# Mutating a minibinder against an ABM domain-containing protein

The target is an ABM domain-containing protein from Streptomycetaceae.

Target sequence: MDDARPGEVVVIARWSPSAGRSETIAVLLPELIQQSRAEPGCLGYQAYRPDGADNGDFVLVERYADQSALDAHRNSVHFRTLVLERIVPLLADRHAVVTTVQ

Starting binder sequence: MSKEEKEFAKLSDAMVEALDNKDFEAFKKNAKKIADLGFPISAKKEGKFFRLFSPDGKVSLSGNPKDEEDKLVLEAKLKHFRKLFKEQLKKKR

Folding the sequences together gives this model.
């Protein structure tokens, strides 16, 4: 008998660093990735450098089991301390799309 | 906190509330009040985005109903701006 799972939630974000700040953000990413992947409801968390990016932009692809798992990520200590307190001040722009996988 | 810092924080809270309510007029009004305190920010509405500009760059805030993160990001950016404003106050006063 199959079990129905809630639809997966995918976040695709683009981070555009302030001038000269890309490498500072890059140094923070391994810890952010490791701690996010340790969340029970996180199915994947990857950061990429898009080809041809002028400013050292990052693309993040995040996968969560459901909305509750995404909410838990946003309430985590590592999201607050790494993303909100350290990375966001280093960003000139940030844009995100949140989708539900069917 | 100084009187100016407390006012900055109050105006920052009002901007976050304005974003939450999708109220650009309130967002712009409170950004202007922060600029009047001496921290040069400005707000524009570009399509569905509320954009906040400063010497350090901009913050682009989506109206996407599934992106609850916009509020948290705005709060973090305004906290950073308040830190810069505090340093500016110490330097001049």
């Amino acid at each position: 008998m199959d079990d129905a799972r809630p639809g997966e939630v995918v976040v695709i974000a683009r981070w555009s660093p302030s001038a000269g700040r890309s490498e500072t953000i890059a140094v923070l990413l391994p810890e952010l990735i490791q701690q996010s992947r340790a969340e029970p409801g996180c199915l994947g968390y990857q950061a990429y450098r898009p080809d041809g990016a002028d400013n050292g932009d990052f693309v993040l692809v995040e996968r969560y089991a459901d909305q509750s798992a995404l909410d838990a990520h946003r309430n985590s200590v590592h999201f607050r301390t790494l993303v909100l307190e350290r990375i966001v001040p280093l960003l000139a722009d940030r844009h995100a799309v949140v989708t539900t996988v069917q | 906190m100084s009187k100016e810092e407390k006012e900055f924080a109050k105006l920052s809270d009002a901007m976050v509330e304005a974003l939450d309510n999708k109220d650009f007029e309130a967002f712009k009004k409170n950004a202007k009040k922060i600029a009047d305190l001496g921290f040069p920010i400005s707000a524009k509405k570009e399509g569905k985005f509320f954009r906040l500009f400063s010497p350090d760059g901009k913050v682009s805030l989506s109206g996407n109903p599934k992106d609850e993160e916009d509020k948290l990001v705005l709060e973090a950016k305004l906290k950073h701006f308040r830190k810069l404003f505090k340093e500016q106050l110490k330097k001049k006063r």

All structures and binding effects described here, however believable, are computed rather than measured.

## p.Val59Glu

Binder loop residue Val59 only grazes the target's Ala92. What does glutamate do in its place?

Result: Computed binding goes up, and this candidate becomes the baseline. Glu59 rests against Ala92 and hydrogen-bonds to the target's Ser18. A polar side chain probably suits this spot better than valine.

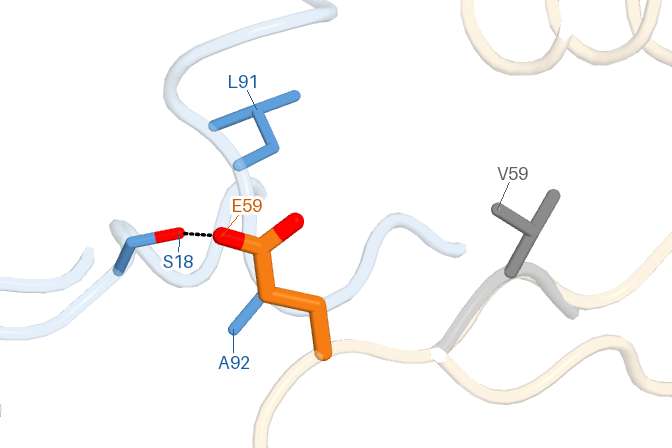
The p.Val59Glu site with target Ser18, Leu91 and Ala92, the old binder laid onto the new pose (old side chain gray, new orange, target residues blue). Only one of the repeated predictions is pictured each time, with dashes for its possible hydrogen bonds; some don't hold up in repeat predictions, and the text doesn't count them.

## p.Val73Glu

Val73, in binder helix 3, lies against target Val88 and Arg94. How does glutamate fare here?

Result: The predicted loss is large, and Val73 stays. The binder can no longer be placed reliably, so the new contacts are unknown. Burying a charge beside Val88 probably costs more than any attraction to Arg94 repays.

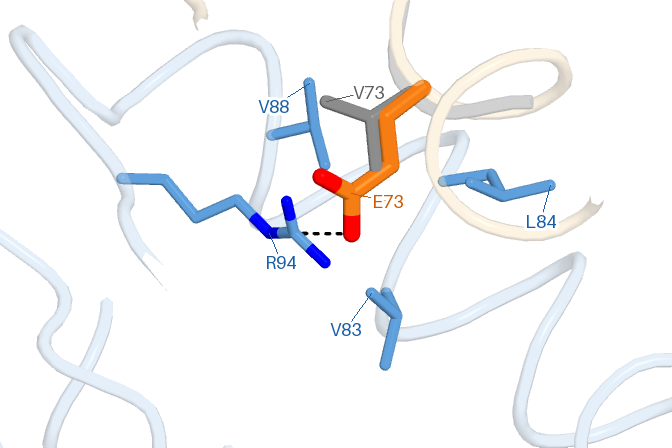
The p.Val73Glu site with target Val83, Leu84, Val88 and Arg94.

## p.Phe81Tyr

Phe81, also in binder helix 3, has no lasting contact with the target. What follows when tyrosine adds a hydroxyl to its ring?

Result: There is a predicted gain, and the mutation joins the baseline. Tyr81 makes no consistent target contact either, so the contacts do not explain the improvement.

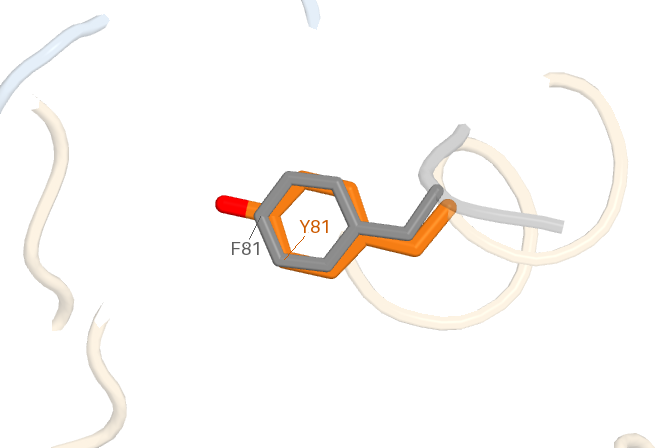
The p.Phe81Tyr site, with no target residue near enough to draw.

## p.His80Tyr

His80 of binder helix 3 leans on the target's Pro89. What if it becomes tyrosine?

Result: Computed binding is about level, and the baseline keeps His80. Tyr80 also meets Pro89, suggesting that either flat ring can cover the proline.

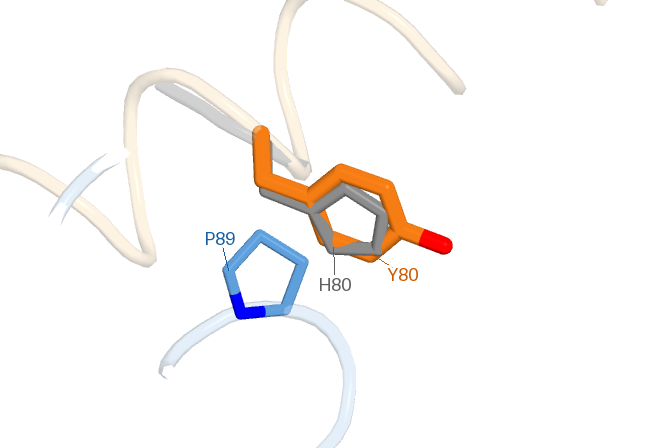
The p.His80Tyr site with target Pro89.

## p.Glu59Ser

The binder's Glu59 hydrogen-bonds to target Ser18 and touches target Ala92. How does a small, uncharged serine compare?

Result: The prediction hardly moves, so Glu59 remains. Ser59 keeps the Ala92 contact without the hydrogen bond, while binder Leu61 gains contact with target Asp93. Either the bond to Ser18 is dispensable or the new contact offsets its loss.

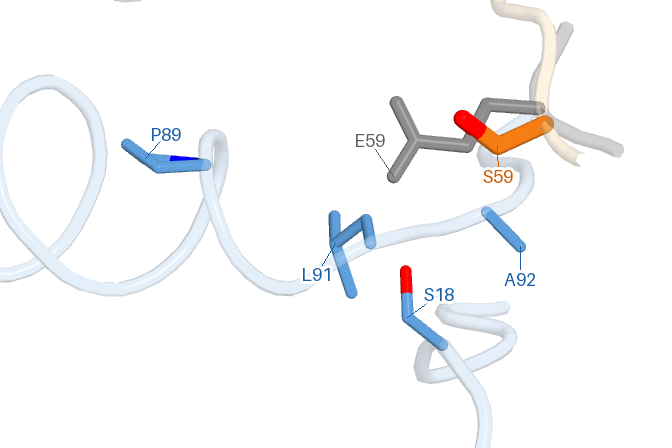
The p.Glu59Ser site with target Ser18, Pro89, Leu91 and Ala92.

## p.Asp67Asn

Asp67, in a binder loop, forms a salt bridge with the target's Arg74. What happens with asparagine, similar in shape but neutral?

Result: Computed binding is essentially unchanged, and Asp67 is retained. Asn67 loses the bridge and only brushes target Arg74, Ala96 and Val98. A small polar residue seems sufficient here, even without a charge.

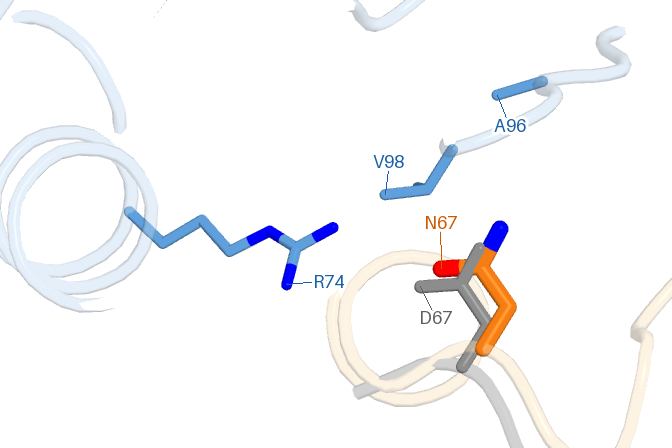
The p.Asp67Asn site with target Arg74, Ala96 and Val98.

## p.His80Asn

What does asparagine do in place of the binder's His80, which sits against target Pro89?

Result: Computed binding goes down, leaving His80 in place. Asn80 still reaches Pro89, but since histidine and tyrosine perform alike, the likely difference is that a small amide offers the proline less surface than an aromatic ring.

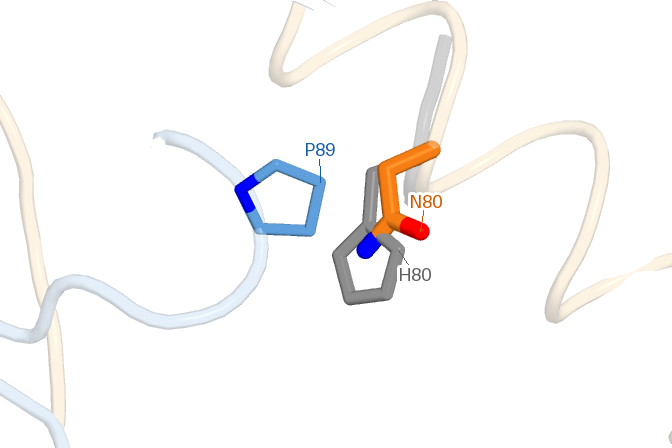
The p.His80Asn site with target Pro89.

## p.Ser60Tyr

Ser60, in binder strand 3, shares a backbone-to-backbone hydrogen bond with target Ala92. What is the effect of tyrosine here?

Result: The mutation is computed to be unfavorable and is dropped. Tyr60 preserves the backbone bond and adds contact with target Asp93, so the contacts alone do not explain the loss. The bulky ring may crowd that aspartate or screen it from water.

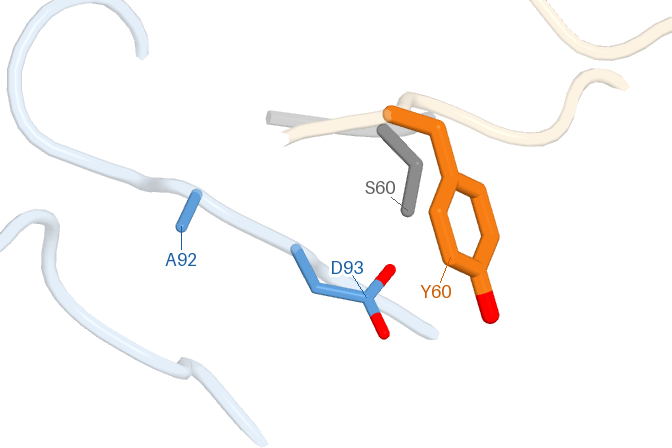
The p.Ser60Tyr site with target Ala92 and Asp93.

## p.Lys58Trp

In the baseline, binder loop residue Lys58 makes only glancing contact with target Ala92. How does tryptophan fare?

Result: Computed binding goes down sharply, and Lys58 stays. The model gives no trustworthy arrangement of the complex, leaving the cause uncertain. A large, rigid ring may not fit where a flexible lysine does.

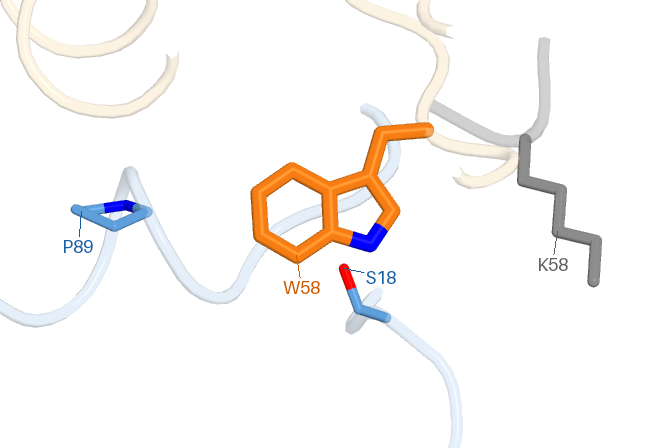
The p.Lys58Trp site with target Ser18 and Pro89.

## p.Glu17Lys

Glu17, in binder helix 1, has no persistent target contact. What comes of reversing its charge with lysine?

Result: The change is computed to be favorable and enters the baseline. Lys17 also stays out of regular contact, but binder Leu61 now settles against target Asp93 and Arg94. The effect is presumably indirect, perhaps through overall charge or a small shift in how the binder sits.

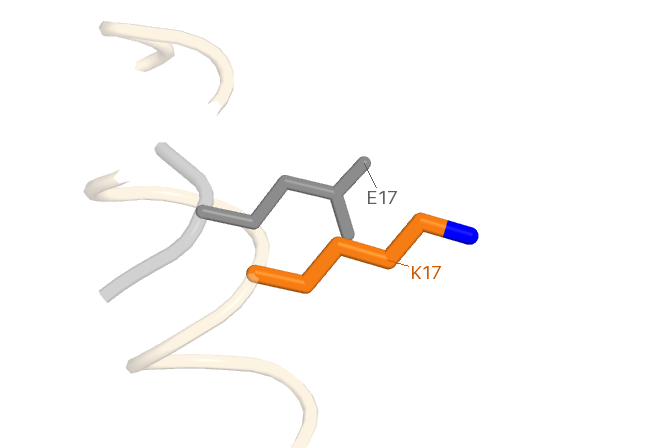
The p.Glu17Lys site, with no target residue near enough to draw.

## p.Phe49Tyr

Phe49, in binder strand 2, touches target His95 in the starting design but has no stable target contact in the baseline. Does tyrosine make a difference?

Result: Predicted binding holds about steady, and Phe49 is kept. Tyr49 does not engage the target consistently either, which may be why its hydroxyl matters little.

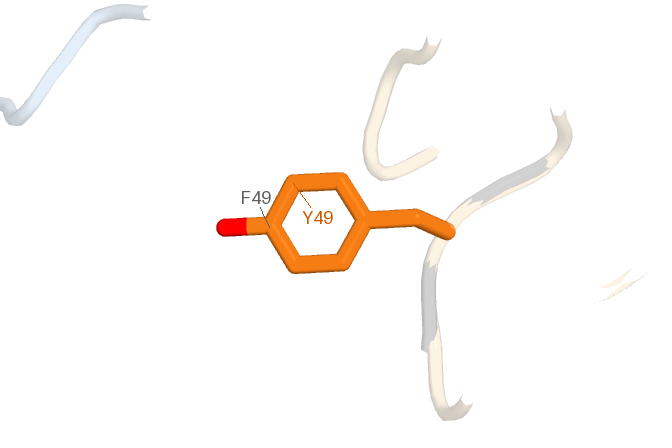
The p.Phe49Tyr site, with no target residue near enough to draw.

## p.Glu59Lys

The binder's Glu59 still contacts target Ala92 and hydrogen-bonds to target Ser18. What does lysine do here?

Result: A large predicted loss leaves the baseline as it is. Lys59 touches Ala92 but forms no bond to Ser18. Serine also lacks that bond at no evident cost, so lysine's positive charge or length is the likelier cause.

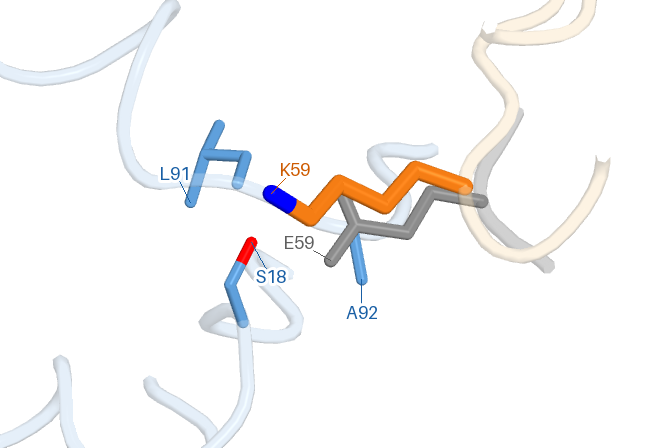
The p.Glu59Lys site with target Ser18, Leu91 and Ala92.

## p.Asp67Ile

What if the binder's Asp67, salt-bridged to target Arg74, becomes a branched, hydrophobic isoleucine?

Result: Computed binding goes down, and the candidate is set aside. Ile67 has no lasting target contact, although binder Glu69 gains packing against target Arg94. Because asparagine does without the bridge, the penalty probably comes from putting a nonpolar group in a polar loop position.

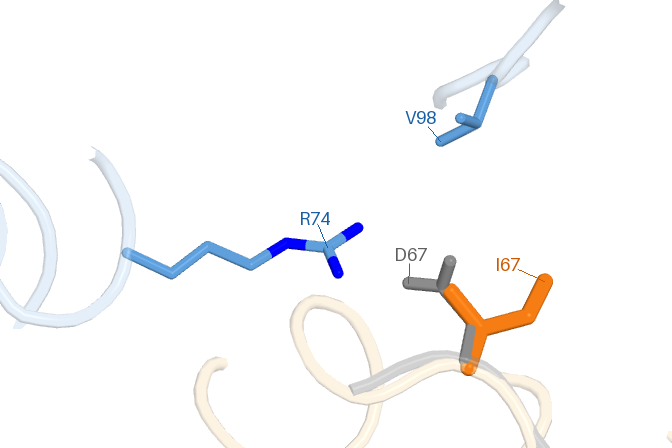
The p.Asp67Ile site with target Arg74 and Val98.

## p.Asp67Leu

Leucine branches farther from the backbone than isoleucine. How does it fare in place of binder Asp67, the partner of target Arg74?

Result: This too is a predicted loss, so Asp67 stays. Leu67 reaches target Val98 and binder Glu69 gains packing against target Arg94, but binder Leu61 leaves target Asp93 and Arg94. Both hydrophobic variants point to a preference for a small polar residue, whatever the branching.

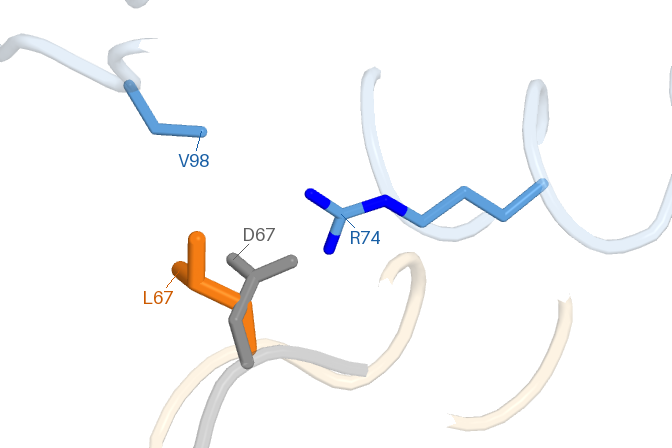
The p.Asp67Leu site with target Arg74 and Val98.

## p.Glu69Asp

Glu69, in binder helix 3, lies against target Arg74 and Phe79 and forms salt bridges with target Arg74 and Arg94. What happens when it is shortened to aspartate?

Result: The mutation is computed to be unfavorable and is not kept. Asp69 retains both bridges and its packing against Arg74 but loses Phe79, and binder Asp67 loses its own bridge to Arg74. Glutamate's extra methylene seems to provide the reach this site needs.

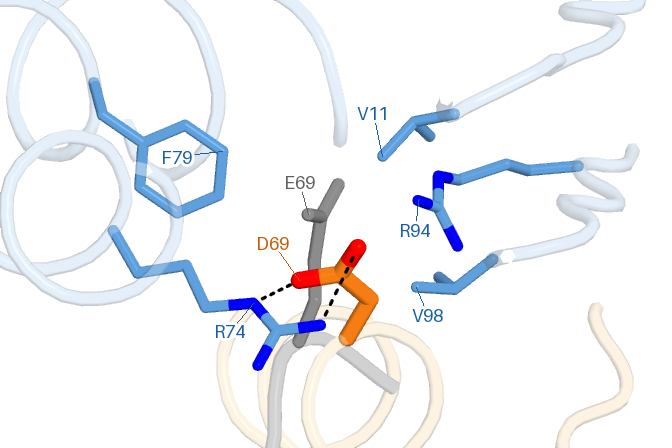
The p.Glu69Asp site with target Val11, Arg74, Phe79, Arg94 and Val98.

## p.Glu69Leu

The binder's Glu69 pairs with target Arg74 and Arg94 while touching target Phe79. How does leucine, similar in size but nonpolar, compare?

Result: Computed binding goes down steeply, and Glu69 remains. Leu69 still contacts Arg74 and Phe79, but both salt bridges vanish, as does the one from binder Asp67 to Arg74. Binder Lys77 gains a hydrogen bond to the backbone of target Pro89, which apparently cannot make up for the lost charge pairing.

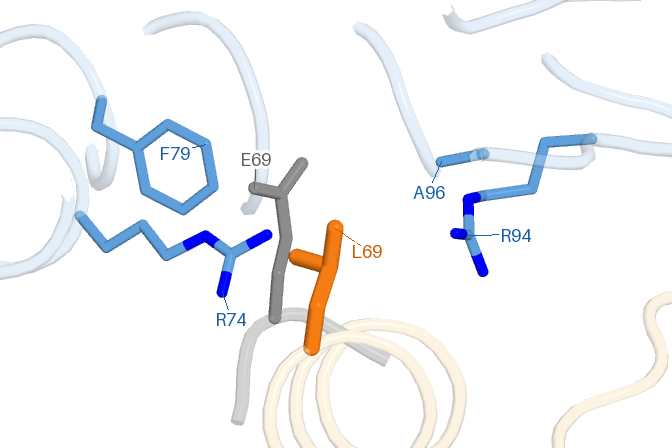
The p.Glu69Leu site with target Arg74, Phe79, Arg94 and Ala96.

## The design with p.Glu17Lys, p.Val59Glu and p.Phe81Tyr

The best design carries these three mutations. Together they give a large predicted gain over the start, with a confidently modelled interface.

Final binder sequence: MSKEEKEFAKLSDAMVKALDNKDFEAFKKNAKKIADLGFPISAKKEGKFFRLFSPDGKESLSGNPKDEEDKLVLEAKLKHYRKLFKEQLKKKR

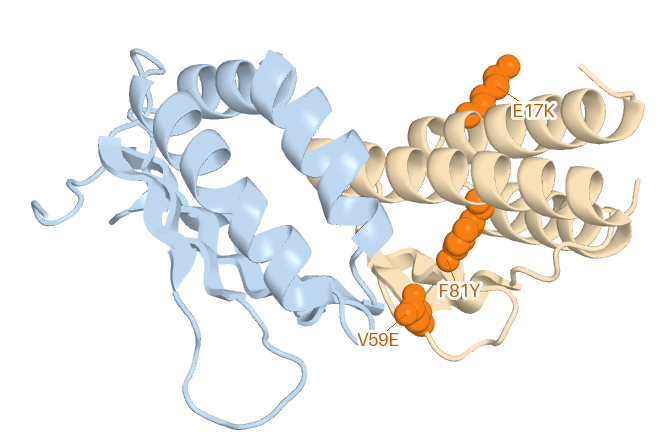
The whole final complex, with the target pale blue, the binder pale orange and side chains that differ from the start as orange spheres.

## What does this target want from a binder?

The predictions favor a helix that pairs acidic residues with the target's arginines and covers the neighboring nonpolar patch. Binder position 69 does best with glutamate, whose charge and length both appear to matter between target Arg74 and Arg94. Binder Val73 supplies a compact hydrophobic group beside target Val88, and binder position 80 prefers an aromatic ring against target Pro89.

In the binder's loops, the predictions favor glutamate or serine at 59 and aspartate or asparagine at 67. Binder Ser60 and Leu61 run along the target strand from Ala92 to Arg94. Binder Lys17 and Tyr81 are favored without consistent target contact.

Other modelled contacts are untested by mutation. Binder Leu72 and Ala76 cover target Leu84, and binder Lys77 hydrogen-bonds to the backbone of target Val88 and Leu91. Binder Asp70 and Arg51 form salt bridges with target Arg94 and Asp93, respectively.

On the binder, the predictions argue most strongly against glutamate at 73, leucine at 69, lysine at 59 and tryptophan at 58. They also disfavor aspartate at 69, isoleucine or leucine at 67, tyrosine at 60 and asparagine at 80.